Researcher: What is the target, and where does the binder sit?

Modeller: It is the bacterial ribonuclease VapC. The binder, a nanobody, is modelled against a mostly helical surface that mixes nonpolar and charged side chains.

Researcher: The target sequence is: MILLDTSLLIDCLTGPKRSAPAVRRAIEQGERIVLCTLVLYEWLRGPRTPAELLAQEALFPRNSALDFGPEEAATAARLYRAVPRSRGRELDLAIAATAISMDARLWTLNQEDFRDVPELHLESPH

The starting nanobody is: EVQLLESGGGEVQPGGSLRLSCAASGFTFSRAAMSWYRQAPGKQREWVSVISTGGVTWYAESVKGRFTISRDNAKNTLYLQMSSLRAEDTAVYYCTSFQFYPGSAFDYTEYWGQGTLVTVKP

Backbone model:
């Protein structure tokens, strides 16, 4: 299972779509690729075009998004206490907690934002 | 050959209602996302509403609560129910489709109808 962070989702579906080939290849290889509700929130609050919204729903339906529940909240709190400079990183740590809870590999363009997170399977598609 | 044929435009009084229809052919309608755009004289074309293959809808803020997009996959038809119409809603309304190739939402083609005129009298 692969969880996309917001940086990867944007780079996959908007602009030059530089991450699209890697995500397409993973889908073709039978990988399950999902969003979490926190990534969906960041995506939807941004300036999306109709084509981008439709592509996101076709590939990563909102009904398949991973929830942020009590287990994820407990994990996120533990991560917050474990990493340096955690203030201002709450959303990233909550996304990481969701990936850890689901035993998912997190794909991101912002490796440095997650490198210090324990237990996280962190990957770049590039 | 993809064809999108809008109908239901016309003149209406302020506060009135109109229902636009878009008859679609030449593709598998249930596999296409559909939308409405409009263009007023001298203005940029703007997005009005979108409906996904799964029935998820979005609306431009200027029409939210007044317009309802819907689709009937059995009739290959897209609808726009317009209510509480205002002078600023006067425009040519275009039906569009976003057709994704099987197994990939990264490759799509956008098709446009010829438009139908809606005039809201002053």
């Amino acid at each position: 299972m692969i969880l996309l962070d917001t940086s990867l989702l944007i780079d996959c579906l908007t602009g030059p779509k530089r991450s699209a080939p890697a995500v397409r290849r993973a889908i073709e290889q039978g990988e399950r690729i999902v969003l979490c509700t926190l990534v969906l929130y960041e995506w939807l609050r941004g300036p999306r075009t109709p084509a981008e919204l439709l592509a996101q729903e076709a590939l990563f339906p909102r009904n398949s998004a991973l929830d942020f529940g009590p287990e994820e909240a407990a994990t996120a709190a533990r991560l917050y206490r474990a990493v340096p400079r955690s203030r201002g990183r709450e959303l990233d740590l909550a996304i990481a907690a969701t990936a850890i809870s689901m035993d998912a590999r997190l794909w991101t363009l912002n490796q440095e934002d997650f490198r210090d997170v324990p237990e996280l399977h962190l990957e770049s598609p590039h | 050959e993809v064809q999108l044929l809008e109908s239901g435009g016309g003149e209406v009084q302020p506060g009135g209602s109109l229902r636009l229809s878009c008859a679609a052919s030449g593709f598998t309608f249930s596999r296409a996302a559909m939308s409405w755009y409009r263009q007023a004289p001298g203005k940029q074309r703007e997005w009005v509403s979108v409906i996904s293959t799964g029935g998820v809808t979005w609306y431009a803020e200027s029409v939210k609560g007044r317009f309802t997009i819907s689709r009937d996959n059995a009739k290959n038809t897209l609808y726009l129910q317009m209510s509480s119409l205002r002078a600023e809603d006067t425009a040519v309304y275009y039906c569009t489709s976003f057709q994704f190739y099987p197994g990939s939402a990264f490759d799509y083609t956008e098709y446009w109808g010829q438009g139908t005129l809606v005039t809201v009298k002053p």

What touches what?

Modeller: Numbering is sequential along each chain, not an antibody scheme. In CDR3, F106 sits among target C12, L13, A20, V23, R24 and L59, while S104 and D107 make polar contacts with R24. Binder A33, W47, V50, W58, F98, F100 and Y108 cover the target stretch from P50 to E57. Every structure and effect on binding here comes from computation, not experiment.

Researcher: Does the nanobody bind better with F98I+Q99H?

Modeller: Yes, it is predicted to, and this becomes the running best. The smaller isoleucine keeps target A51 and trades L54 for P50, while position 99 has no stable contact either way. Binder S35 and Y37 also reach P50, and W47 hydrogen-bonds to the target's R48 backbone, which may outweigh S104 losing its bond to R24.

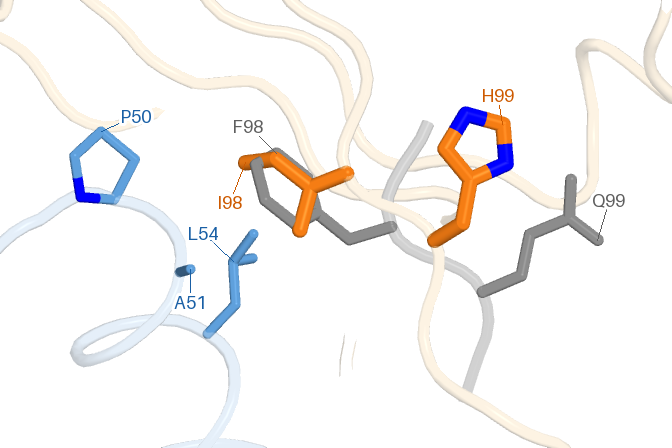
F98I+Q99H, with old side chains gray, new ones orange, and target P50, A51 and L54 blue. The close-ups each come from a single predicted structure, whose polar contacts are dashed; the text follows the consensus of the predictions, so the two can differ.

Researcher: Would it bind better or worse after I98L+S104N?

Modeller: Worse, by prediction. Leucine shifts from target P50 back to L54, and the new S35, Y37 and W47 contacts vanish, so branching at 98 may matter. S104 only grazes target R24, and asparagine finds no lasting partner.

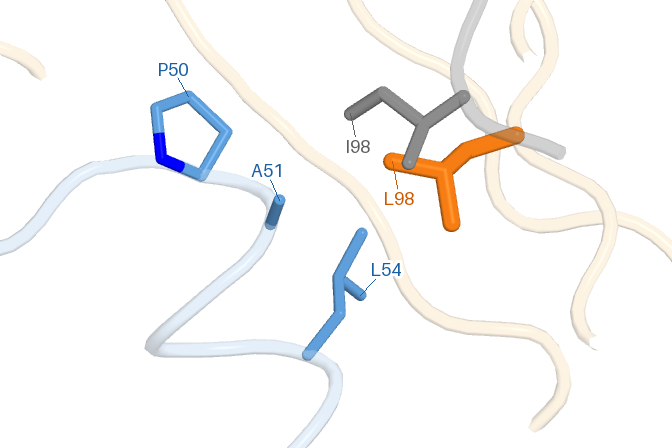
I98L beside target P50, A51 and L54.

Researcher: Is S35N+Y108L bad news for binding?

Modeller: Yes, predicted binding suffers badly. In the running best, S35 lies against target P50 and Y108 against A51. The variant cannot be placed reliably, so crowding by asparagine and loss of tyrosine's broad ring are only possible causes.

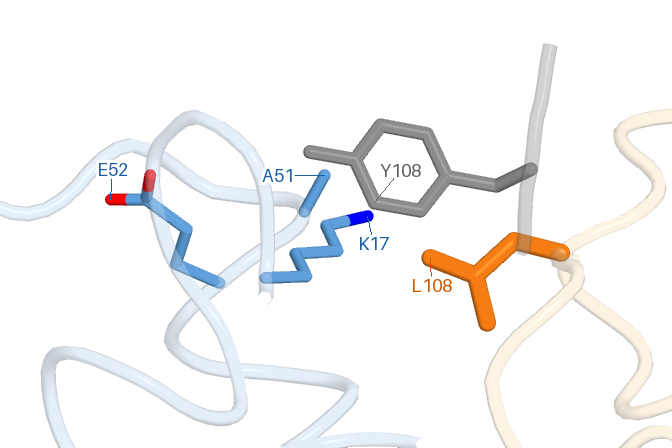
Y108L with target K17, A51 and E52.

Researcher: If I98L+F106M were the only difference from the running best, would binding remain the same?

Modeller: No, it is expected to fall sharply, and the binding position becomes uncertain. Flexible methionine may poorly replace the ring nestled by target L13, V23 and L59, though changing I98, beside P50 and A51, could contribute.

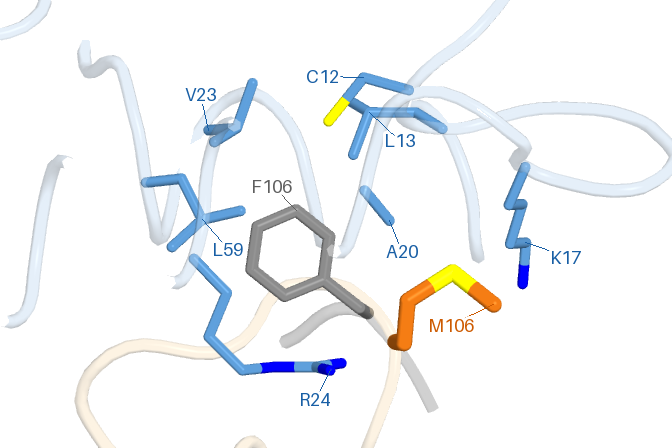
F106M among target C12, L13, K17, A20, V23, R24 and L59.

Researcher: If the binder carried W58M+F106R, would binding get stronger?

Modeller: No, it is predicted to weaken greatly, with no dependable structure. The mutations remove the rings resting on target L54 and E57 and in the pocket around L13. Arginine's charge probably suits neither that greasy pocket nor target R24.

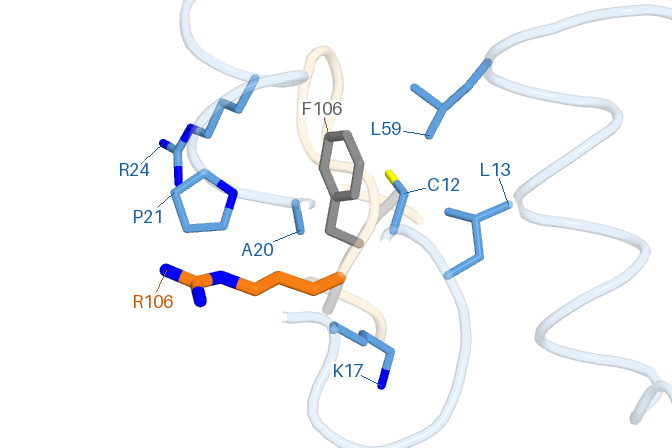
F106R with target residues including L13, A20, R24 and L59.

Researcher: Does it bind better with W58F+I98W?

Modeller: Yes, modelled binding improves, making this the running best. F58 keeps target E57 and exchanges L54 for L44 and L53, while W98 covers A51 and L54. Binder S52 and V56 gain contact with E57, and V56 with R62, although the S35 and Y37 contacts and W47's hydrogen bond go. A smaller ring at 58 may complement a large one at 98.

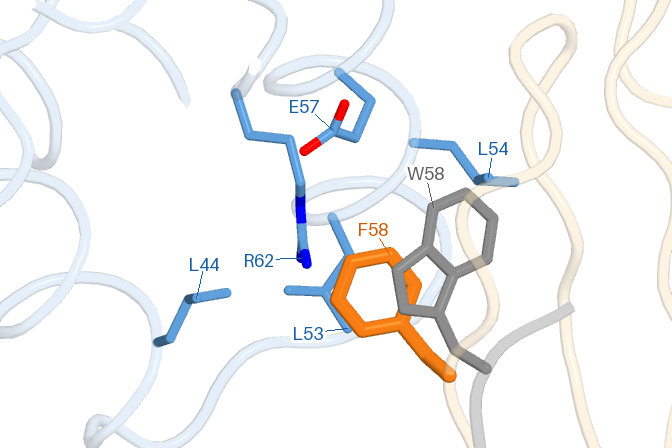
W58F beside target L44, L53, L54, E57 and R62.

Researcher: Better or worse after W98I+A105P?

Modeller: Worse, the prediction says. Isoleucine restores the contacts around target P50 and R48, and proline adds A55 and A58 to alanine's contact with L59. But binder positions 98 and 33 leave L54, and S52 and V56 leave E57, which may cost more.

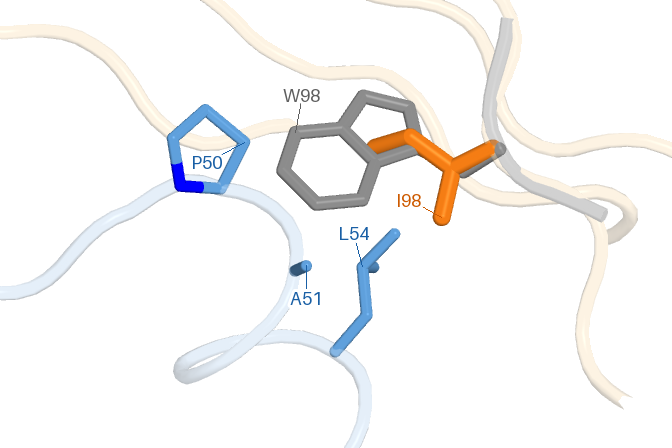
W98I near target P50, A51 and L54, with the old binder laid onto the new pose.

Researcher: Does W98F+A105S hurt?

Modeller: Yes, computed binding drops steeply. Phenylalanine still meets target A51 and L54, with a smaller ring. Serine gives up target L59 and merely brushes K17 and A20, and binder S52 loses E57. A hydroxyl may be unwelcome beside that leucine.

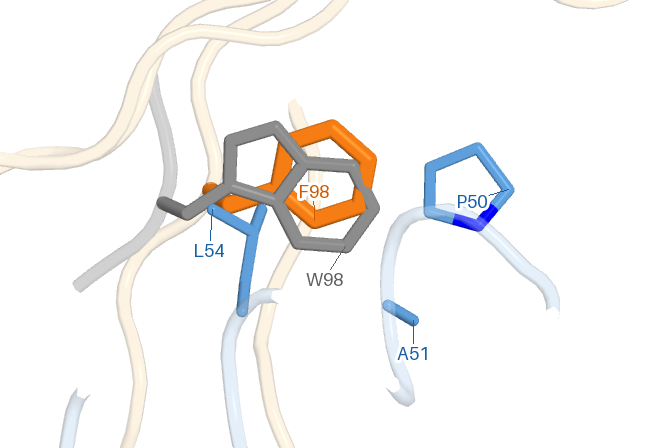
W98F beside target P50, A51 and L54.

Researcher: With only F58Y+A105F changed, would binding stay the same?

Modeller: No, it is predicted to decrease. Tyrosine keeps target L44, L53 and E57 and adds a hydrogen bond to E57. F105 reaches target A58 as well as L59, and binder Y37 gains P50. These gains don't explain the decline.

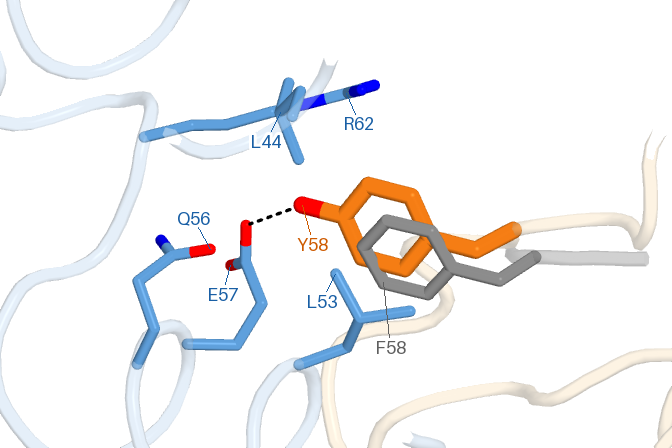
F58Y with target L44, L53, Q56, E57 and R62.

Researcher: Would carrying F58M+G103R strengthen binding?

Modeller: No, it is expected to weaken a great deal. Methionine holds target L53 but loses L44 and E57, and binder V50 comes off P50. Glycine at 103 has no regular partner, and arginine only skims target R24 and E28, apparently little compensation for the missing ring.

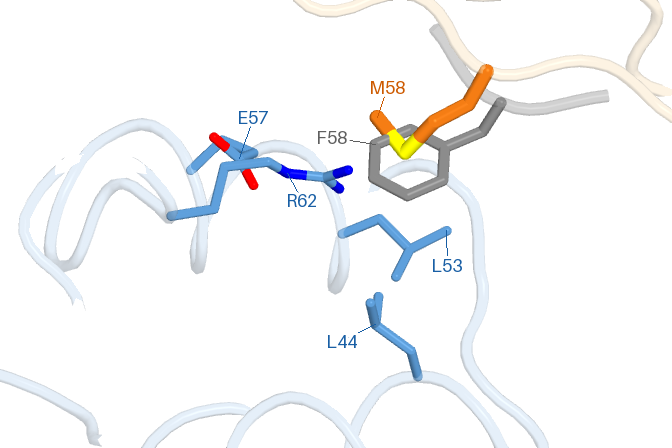
F58M with target L44, L53, E57 and R62.

Researcher: Is binding better with V56T+F58W?

Modeller: No, it is predicted to be far worse. Valine rests against target E57 and R62, whereas threonine, with a hydroxyl replacing a methyl, hardly reaches them. Tryptophan keeps target L53 and E57 but loses L44, and binder S52 leaves E57. Looser packing around E57 may be responsible.

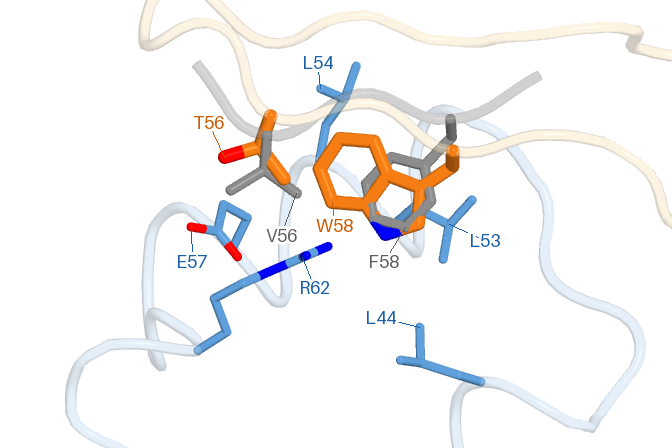
V56T+F58W beside target L44, L53, L54, E57 and R62.

Researcher: Would it bind better or worse after F58R+D107N?

Modeller: Much worse in the model, which gives no trustworthy arrangement. Arginine brings charge to where F58 meets target L44 and L53, and neutral asparagine cannot reproduce D107's salt bridge to target R24. Either could be costly.

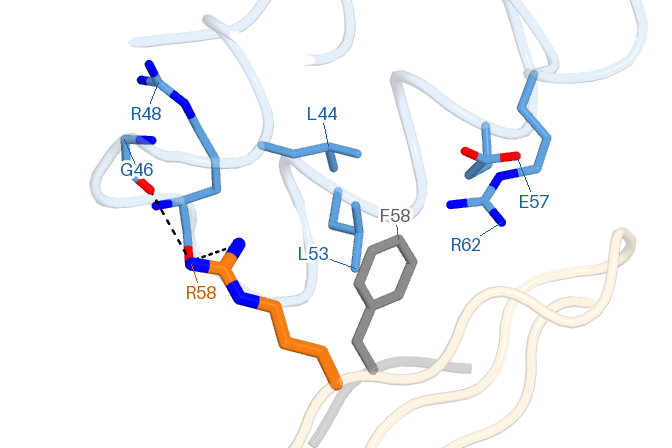
F58R with target L44, G46, R48, L53, E57 and R62.

Researcher: Is F58Y+F106R bad news?

Modeller: Yes, predicted binding suffers heavily, and the placement is unreliable. Tyrosine preserves a ring for target L44 and L53, so suspicion falls more on arginine replacing F106 in its largely nonpolar pocket, though the effects aren't separated.

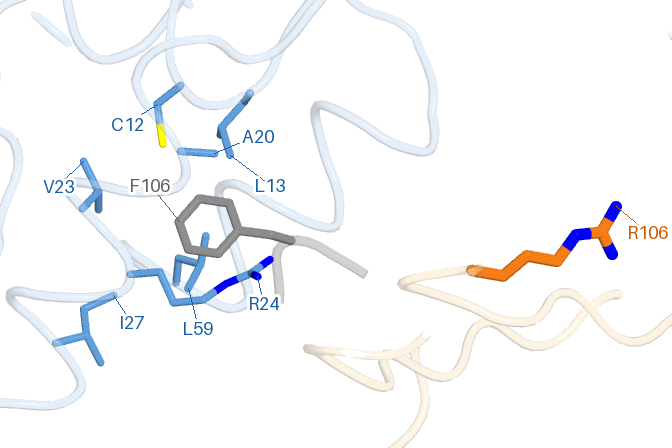
F106R near target residues including L13, V23, R24 and L59, with the variant laid onto the earlier design's pose.

Researcher: If F100T+S104L were the only difference, would binding hold steady?

Modeller: No, it is computed to decrease. Small threonine loses F100's hold on target L54 and A55. Leucine replaces serine's hydrogen bond to target R24 with packing against R24 and I27, and binder F58 loses L44. The new packing seemingly fails to cover the losses.

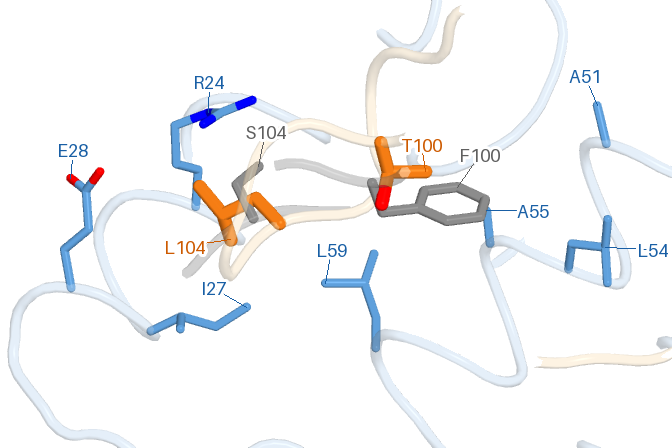
F100T+S104L with target residues including R24, I27, L54 and A55.

Researcher: If it carried F58N+Y108F, would binding get stronger?

Modeller: No, it is predicted to be much weaker, with no clear binding geometry. Small, polar asparagine seems a poor substitute for a ring against target L44 and L53. Position 108, beside target A51 in the running best, loses only a hydroxyl, but that might matter too.

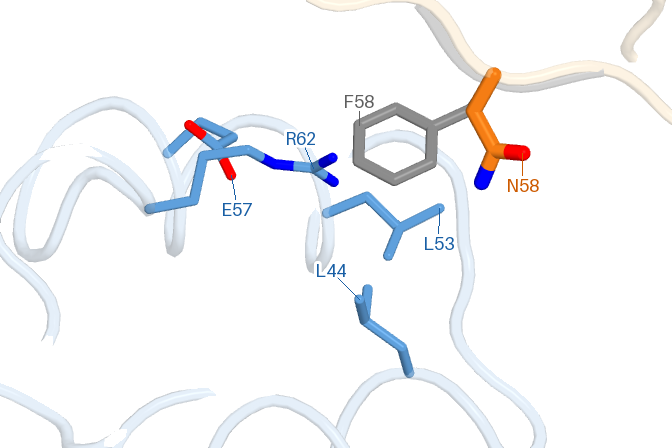
F58N near target L44, L53, E57 and R62, with the variant laid onto the earlier design's pose.

Researcher: Does it bind better with A33Y+I51W?

Modeller: No, far worse by prediction. Tyrosine keeps target L54 and adds A58, position 51 only grazes L54 before and after, and binder Y37 gains P50. The contacts don't account for the drop, although the added bulk might strain the nanobody's loops.

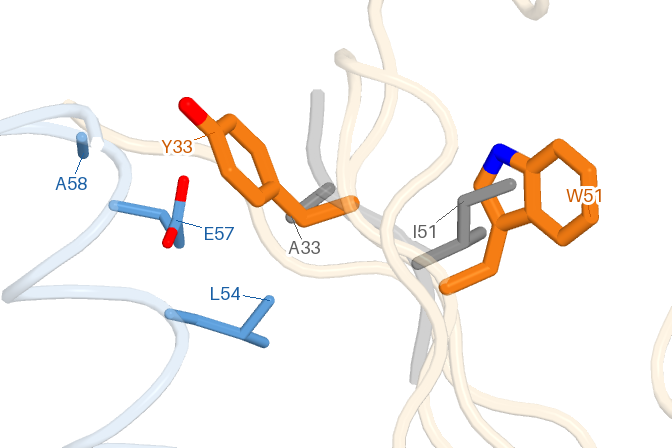
A33Y+I51W beside target L54, E57 and A58.

Researcher: Better or worse after W98I+D107E?

Modeller: Much worse, as modelled. Isoleucine keeps target L54 but loses A51. Glutamate has aspartate's charge yet loses the salt bridge to target R24, suggesting that length matters. Binder F58 gains R62 and A105 gains A55, while S52 leaves E57 and V56 leaves R62.

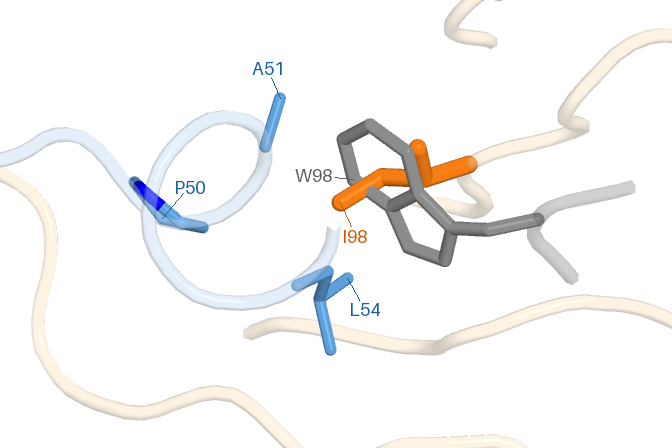
W98I beside target P50, A51 and L54.

Researcher: Is A33G+F58W bad news for binding?

Modeller: No, predicted binding rises, and this becomes the running best. Glycine retains only a trace of alanine's contact with target L54, and tryptophan keeps L53 and E57 without L44. Binder S52 loses E57, but Y37 gains P50 and the F106 backbone hydrogen-bonds to target K17. Since F58W fares badly alongside V56T, context seems important, and glycine may give the nanobody room to settle differently.

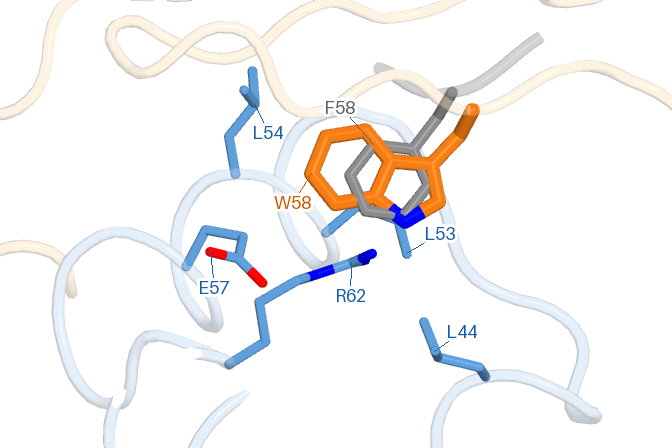
F58W with target L44, L53, L54, E57 and R62.

Researcher: Which design is best overall?

Modeller: That last variant, which differs from the start by A33G+F98W+Q99H. It is predicted to bind far better than the start, with a confidently modelled interface.

Its sequence is: EVQLLESGGGEVQPGGSLRLSCAASGFTFSRAGMSWYRQAPGKQREWVSVISTGGVTWYAESVKGRFTISRDNAKNTLYLQMSSLRAEDTAVYYCTSWHFYPGSAFDYTEYWGQGTLVTVKP

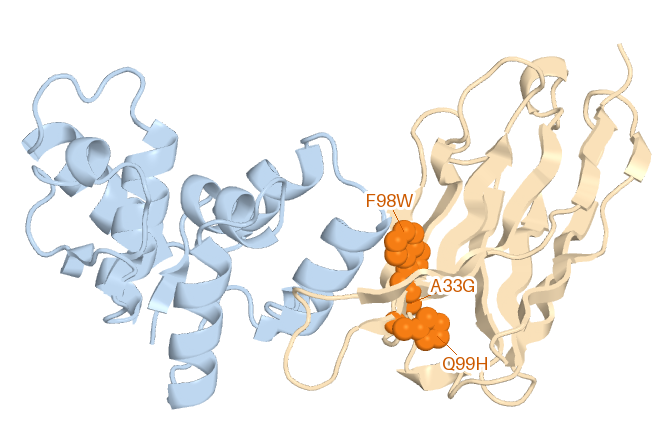
The final complex, with the target pale blue, the binder pale orange, and side chains that differ from the start as orange spheres.

Researcher: So what does this target want from a binder?

Modeller: The mutations come in pairs, so individual preferences are inferences. The predictions favor aromatic rings on the target's nonpolar patches: F106 in the pocket around L13, V23 and L59, W98 over P50, A51 and L54, F100 on L54 and A55, Y108 on A51, and tryptophan or phenylalanine at 58 against L53 and E57.

They also favor binder D107 and S104 as partners for target R24, valine at 56 against E57 and R62, and small residues at 33 and 105, with Y37, W47 and V50 gathered around target P50.

They disfavor variants with arginine or methionine at 106, nonaromatic residues at 58, a neutral or longer side chain at 107, or added bulk at 33 and 51 together. Extra contacts alone do not ensure better predicted binding.